Reshaping a minibinder for a bacterial reductase

The target, a bacterial 3-oxoacyl-[acyl-carrier protein] reductase: MRQQKRGKIVSLSSIAGRRSAPFMGIYGVAKAGIEMMTKVMAQELAPFNIQVNAVAPCMVRTKFSEPFWSNAEFYDQIVKAIPIGRIAEPADVAWPVLFLCSEASDFMTGQTMMVDGGSSAI

The starting binder, 89 residues long: MDPFIFFYIAFDDNPEEAFEIILEVILLQKRLNPKGDNKKTAKILVEKAKAAGLDLEFIRDSVEDRLDKDVDEIAKELYEAILEELEKE

The binder's helix 2 lies along a largely hydrophobic target surface formed by strand residue Leu12 and the helix from Pro90 to Leu98. Beside it sit the target's Thr62, Lys63 and Phe64. Every structure and outcome here is a computer prediction, with nothing measured in a lab. Substitutions always refer to the binder, and each round modifies the template, the best design so far.

1. The first round makes E24A and L28I in helix 2, and F58Y and R66F in helix 4. Glu24 touches the target's Pro90, Ala91 and Ala94, Leu28 its Ala94 and Trp95; Phe58 has no lasting contact, and Arg66 grazes target Pro90. Predicted affinity exceeds the starting design's, so this becomes the template. The binder shifts: Ala24 keeps target Pro90, Ile28 meets Trp95 and Leu98, and Tyr58 reaches Lys63. Removing a charge from a greasy surface may help, though no substitution is isolated.

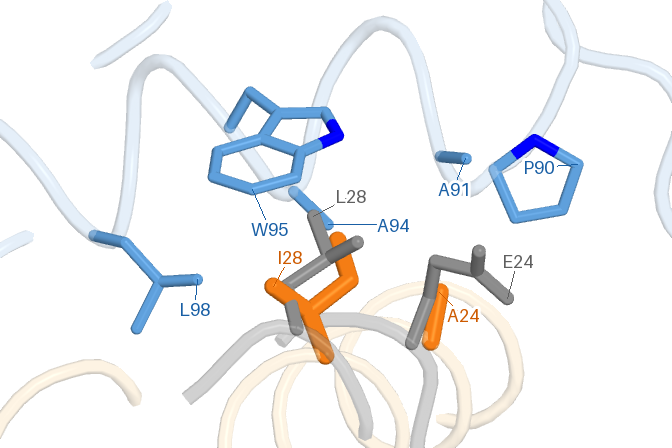
L28I and E24A near target Pro90, Ala94, Trp95 and Leu98, with old side chains gray, new ones orange and target residues blue. The close-ups each come from a single predicted structure, whose polar contacts are dashed; a bond that most other predictions lack is treated as absent in the text.

2. Next come I5V, L32K and A75G. Only Ile5 touches the target, lightly, at Lys8 and Ile9. My read is probably no real difference in predicted affinity, and the template stays. Val5 still brushes target Lys8 and Lys32 finds Trp95, apparently minor changes.

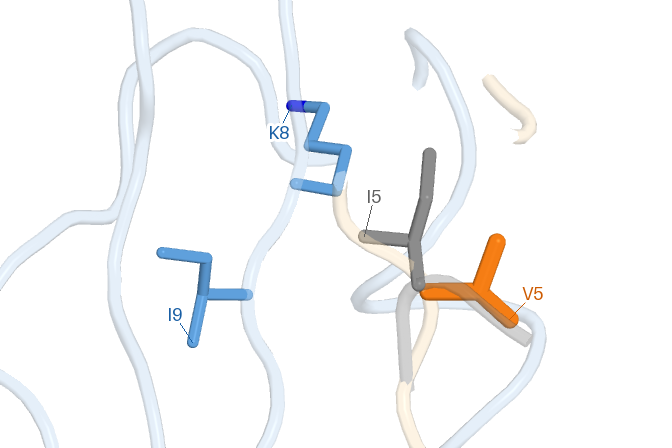
I5V beside target Lys8 and Ile9.

3. This round combines E17R, A24S, Y58H and D61F. Glu17 touches the target's Leu12 and Phe64, hydrogen-bonds to Tyr27 and salt-bridges to Lys31. Ala24 meets target Pro90, Tyr58 meets Lys63, and Asp61 grazes that lysine. The predicted binding outlook is strongly negative. In a shifted pose, Arg17 keeps none of its predecessor's partners, bonding instead to target Ser13's backbone, and His58 loses contact. Reversing a charge near a lysine plausibly contributes.

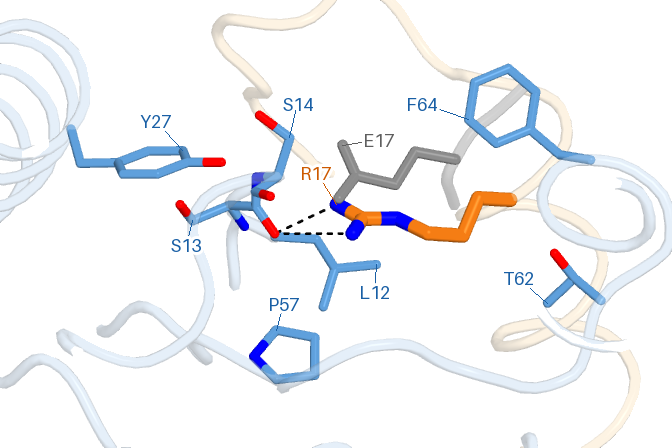
E17R among target Leu12, Ser13, Tyr27 and Phe64.

4. Here M1F, I9W, E17V and E20N go in. Met1 touches target Cys101, binder Ile9 meets target Ile9, Glu17 has the network just described, and Glu20 touches target Thr62 while hydrogen-bonding to Lys63's backbone. The model suggests a neutral change. Both new aromatics reach further target residues, and Val17 nestles against target Leu12 and Val60. Nonpolar contact may offset the lost polar bonds.

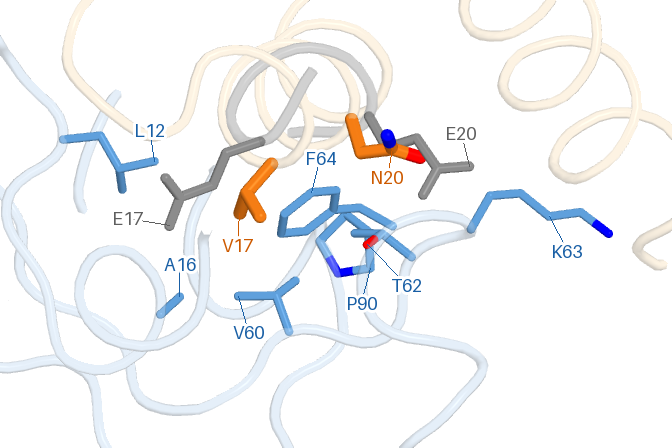
E17V and E20N near target Leu12, Val60, Thr62 and Pro90.

5. The substitutions are M1N, F6Y, A10P and E17N. Alongside the Met1 and Glu17 contacts, Phe6 rests against the target's Val10 and Val97, and Ala10 grazes its Leu12. Predicted affinity trails the template's badly. The binder moves, its opening residues pair backbones with the target strand, and Asn17 swaps target Leu12 for Thr62. Proline may be disrupting helix 1.

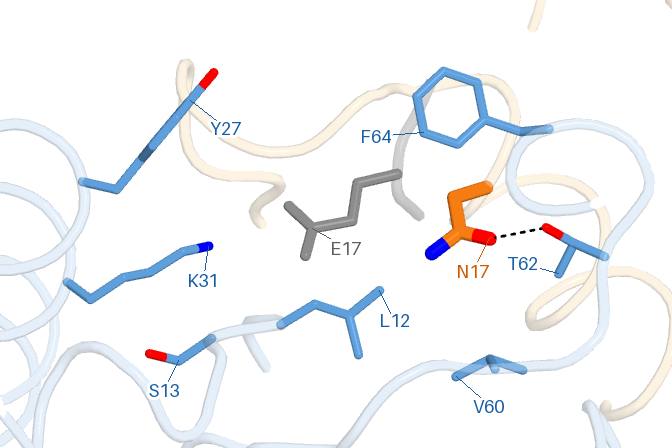
E17N near target Leu12, Thr62 and Phe64.

6. Now we try A18I, E20L and S62Y. Ala18 skims target Leu12, Ser62 skims target Lys63, and Glu20 bonds to that lysine's backbone. I read the prediction as a probable loss in affinity. Neither Ile18 nor Tyr62 holds a contact, and Leu20's side chain cannot hydrogen-bond. The accompanying shift pulls Glu17 off target Leu12 and Tyr27, which may explain the decline.

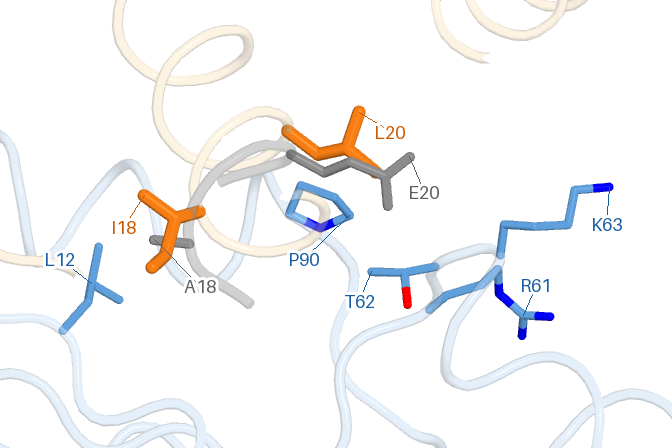
E20L and A18I near target Leu12, Thr62 and Lys63.

7. This set is Y8H, E20K, I21L and Y58L. Tyr8 brushes target Ile9, Ile21 sits against target Leu12 and Val93, and Glu20 and Tyr58 both engage target Lys63. The computed outlook for binding is very poor. No reliable placement emerges, so contacts cannot tell us why.

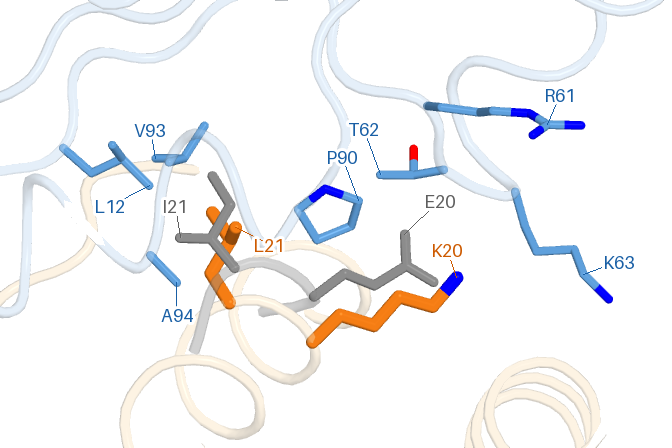
I21L and E20K with target Leu12, Lys63 and Val93.

8. M1G, E17D, I26A and E57K follow. Of the old residues, only Met1 and Glu17 contact the target, as in round 4. The prediction points to a worse binder. The pose moves, Gly1 leaves target Cys101, and Asp17 turns to target Thr62. Aspartate keeps the charge but may be too short for target Tyr27 and Lys31.

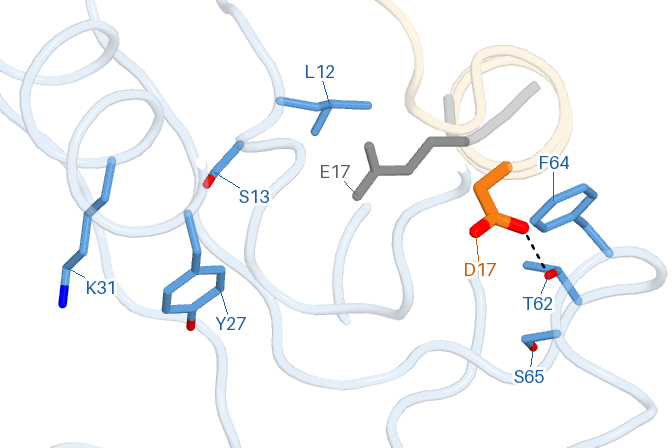
E17D near target Tyr27, Lys31 and Thr62.

9. We test D13N, E20Q and V25F. Asp13 salt-bridges to target Lys31, Glu20 bonds to Lys63's backbone, and Val25 covers the target's Ala94, Val97 and Leu98. Modelled affinity falls short of the template's. Both polar links vanish, and Phe25 loses target Ala94 as the binder shifts. The ring may be too bulky here.

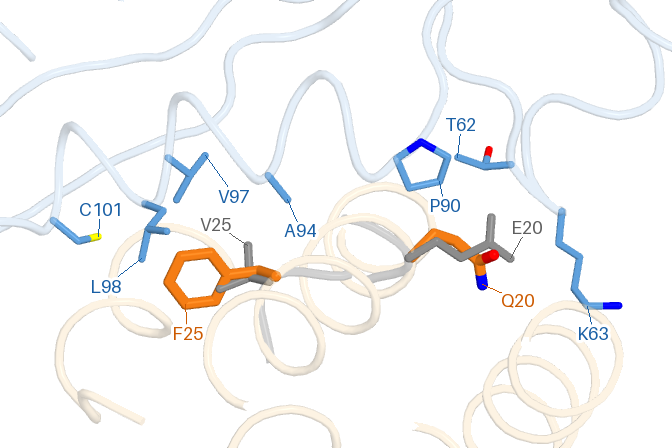
V25F and E20Q near target Lys63, Ala94, Val97 and Leu98.

10. E17G, E20L, V25A and D65A come together. Glu17, Glu20 and Val25 have the contacts described above, and Asp65 salt-bridges to target Lys63. My reading is a large predicted loss in affinity. The model cannot settle on a complex, perhaps because so many polar links disappear at once.

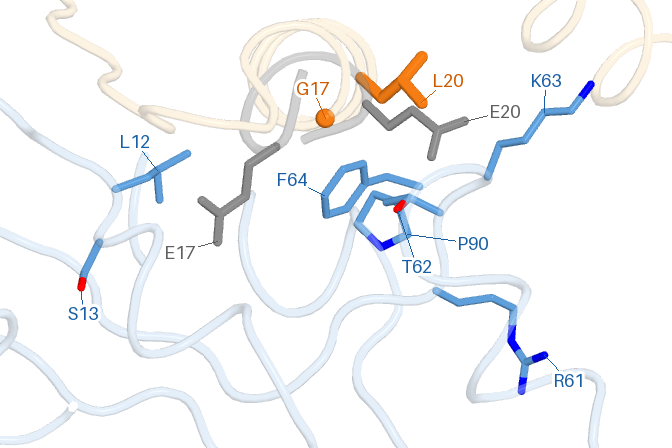
E17G and E20L with target Leu12, Thr62 and Lys63.

11. The round brings E17T, I44K and S62A. Glu17 touches the target's Leu12, Tyr27, Lys31 and Phe64, Ile44 makes no lasting contact, and Ser62 grazes target Lys63. The predicted binding outlook is positive, and this becomes the template. Thr17 fits against target Leu12 and Val60, as valine did, while binder Glu16 and Tyr58 gain target Phe64. A compact, branched side chain seems to suit this spot, though the other substitutions may contribute.

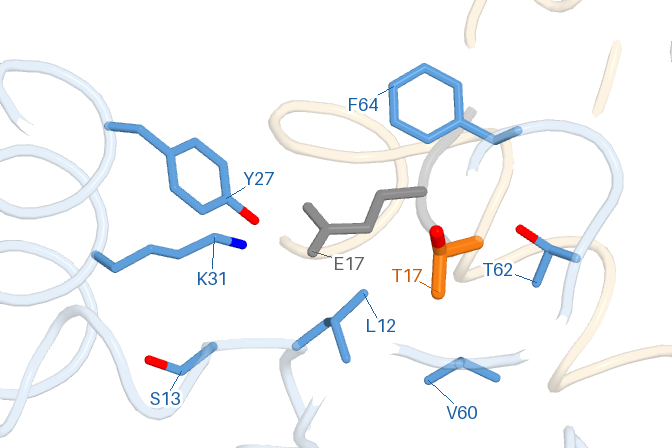
E17T among target Leu12, Val60 and Phe64.

12. F6L, E16Q, T17S and I21L are next. On the target, Phe6 touches Val10 and Val97, Glu16 touches Phe64, Thr17 touches Leu12 and Val60, and Ile21 touches Leu12, Val93 and Ala94. The model indicates a much worse binder. With the pose shifted, Leu6 loses target Val97, Gln16 disengages, and Ser17 bonds to target Thr62 instead. These conservative swaps probably spoil a close fit.

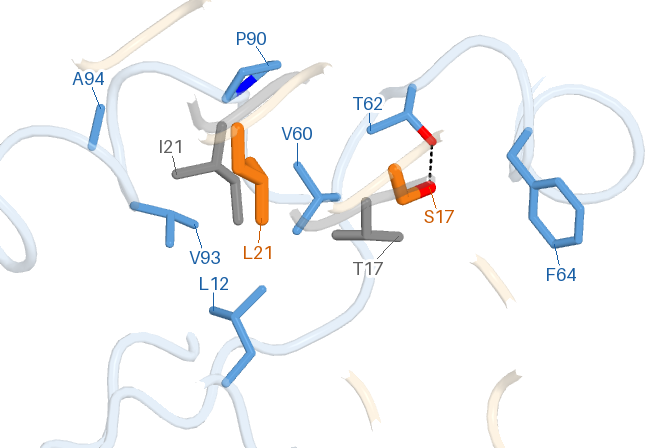
I21L and T17S near target Leu12, Val60, Thr62 and Val93.

13. D12K, I59A and L86I alter residues with no lasting target contact. Predicted affinity roughly equals the template's, which we keep. The replacements also stay clear of the target, consistent with the small effect.

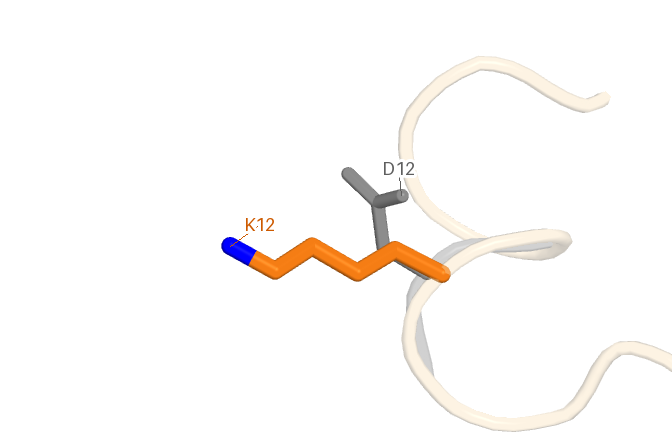
D12K, with no target residue close enough to draw.

14. We make A10E, K30A and L83I. Only Ala10 touches the target, at Leu12. I take the result as a probable drop in computed affinity. Glu10 forms a backbone hydrogen bond with target Leu12, while Thr17 loses that leucine and Tyr58 loses target Phe64. These indirect losses may matter.

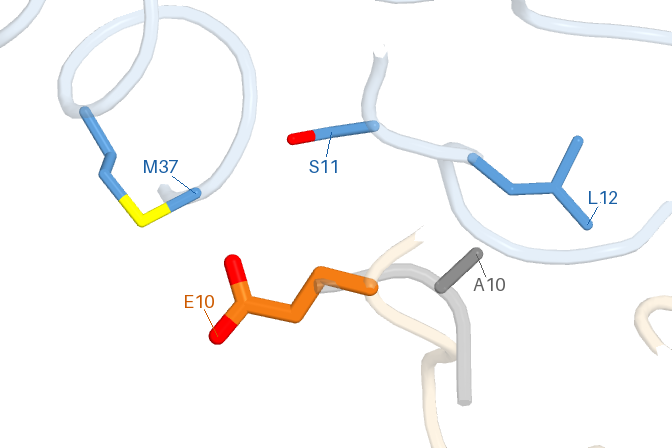
A10E beside target Ser11 and Leu12.

15. This time it is F6V, T17Y and Y58Q. Phe6 and Thr17 sit as in round 12, while Tyr58 touches the target's Lys63 and Phe64 and bonds to Phe64's backbone. The modelled binding outlook is sharply negative. Val6 loses target Val97, Tyr17 gives up Leu12 while gaining Ser14 and Thr62, and Gln58 loses contact. The two missing aromatic rings are plausible causes.

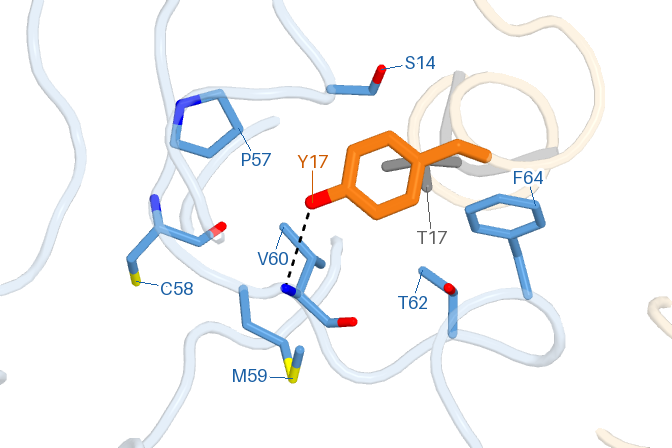
T17Y near target Ser14, Val60 and Thr62.

16. I5V, A10E and V25A are combined. Ile5 touches target Lys8, Ala10 touches Leu12, and Val25 spans Ala94, Val97 and Leu98. The prediction reads as neutral, leaving the template in place. All three positions lose contact, with Ala25 keeping only target Leu98, though binder Phe7 and Tyr8 gain some. Evidently A10E and V25A can be tolerated, so neither is a sure culprit in earlier rounds.

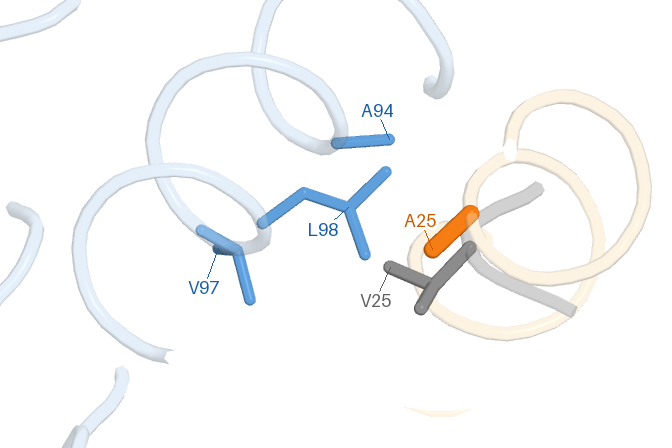
V25A facing target Ala94, Val97 and Leu98.

17. Here we have M1W, E20A, A24L and F66R. Met1 touches the target's Leu98, Cys101 and Ser102, Glu20 its Thr62 and Lys63, and Ala24 and Phe66 flank its Pro90. Predicted affinity lies far below the template's. No dependable complex appears; leucine might crowd the proline, but the cause is unresolved.

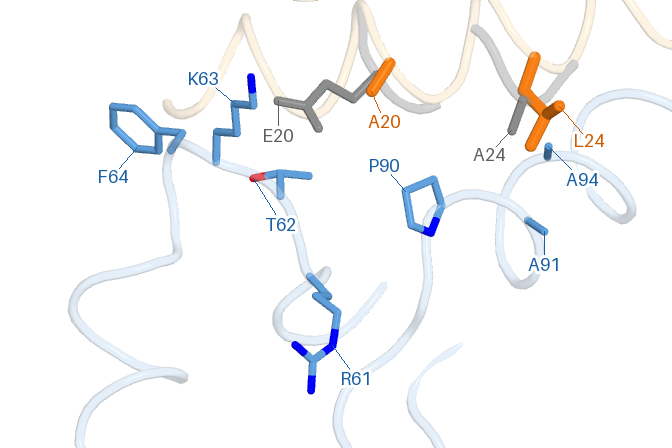
A24L and E20A with target Lys63, Pro90 and Ala91.

The best design comes from round 11 and carries E17T, E24A, L28I, I44K, F58Y, S62A and R66F. It has a confidently modelled interface and is predicted to bind better than the start.

Its sequence: MDPFIFFYIAFDDNPETAFEIILAVILIQKRLNPKGDNKKTAKKLVEKAKAAGLDLEYIRDAVEDFLDKDVDEIAKELYEAILEELEKE

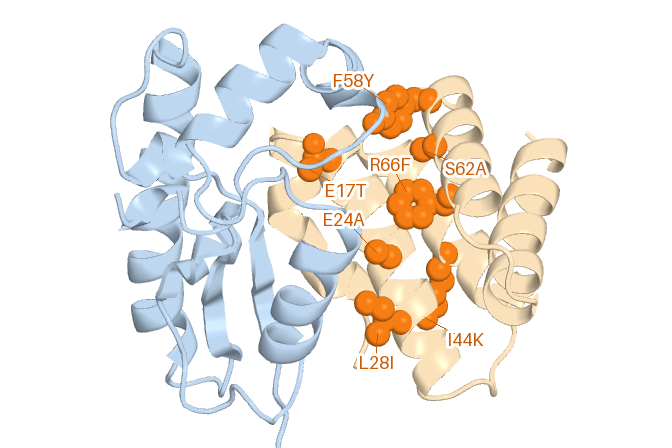
The final complex, with the target pale blue, the binder pale orange and changed side chains as orange spheres.

What does this target want? The predictions favor a nonpolar face on binder helix 2: Ile21 against target Leu12 and Val93, a small Ala24 beside Pro90, and Val25 and Ile28 over Ala94 to Leu98. At binder position 17 they favor a compact, branched residue, as in the threonine design, reaching target Leu12 and Val60. Aromatics fit at binder position 6, against target Val10 and Val97, and at 58, where tyrosine also hydrogen-bonds to target Phe64's backbone. The binder's acidic Glu20 and Asp65 engage target Lys63, although a design with Asn20 holds level.

The predictions discourage replacing binder Phe6 or Tyr58, putting leucine at 21, adding bulk at 24 or 25, and using arginine, tyrosine, glycine, serine, asparagine or aspartate at 17. Because every round changes several residues, these preferences remain inferences.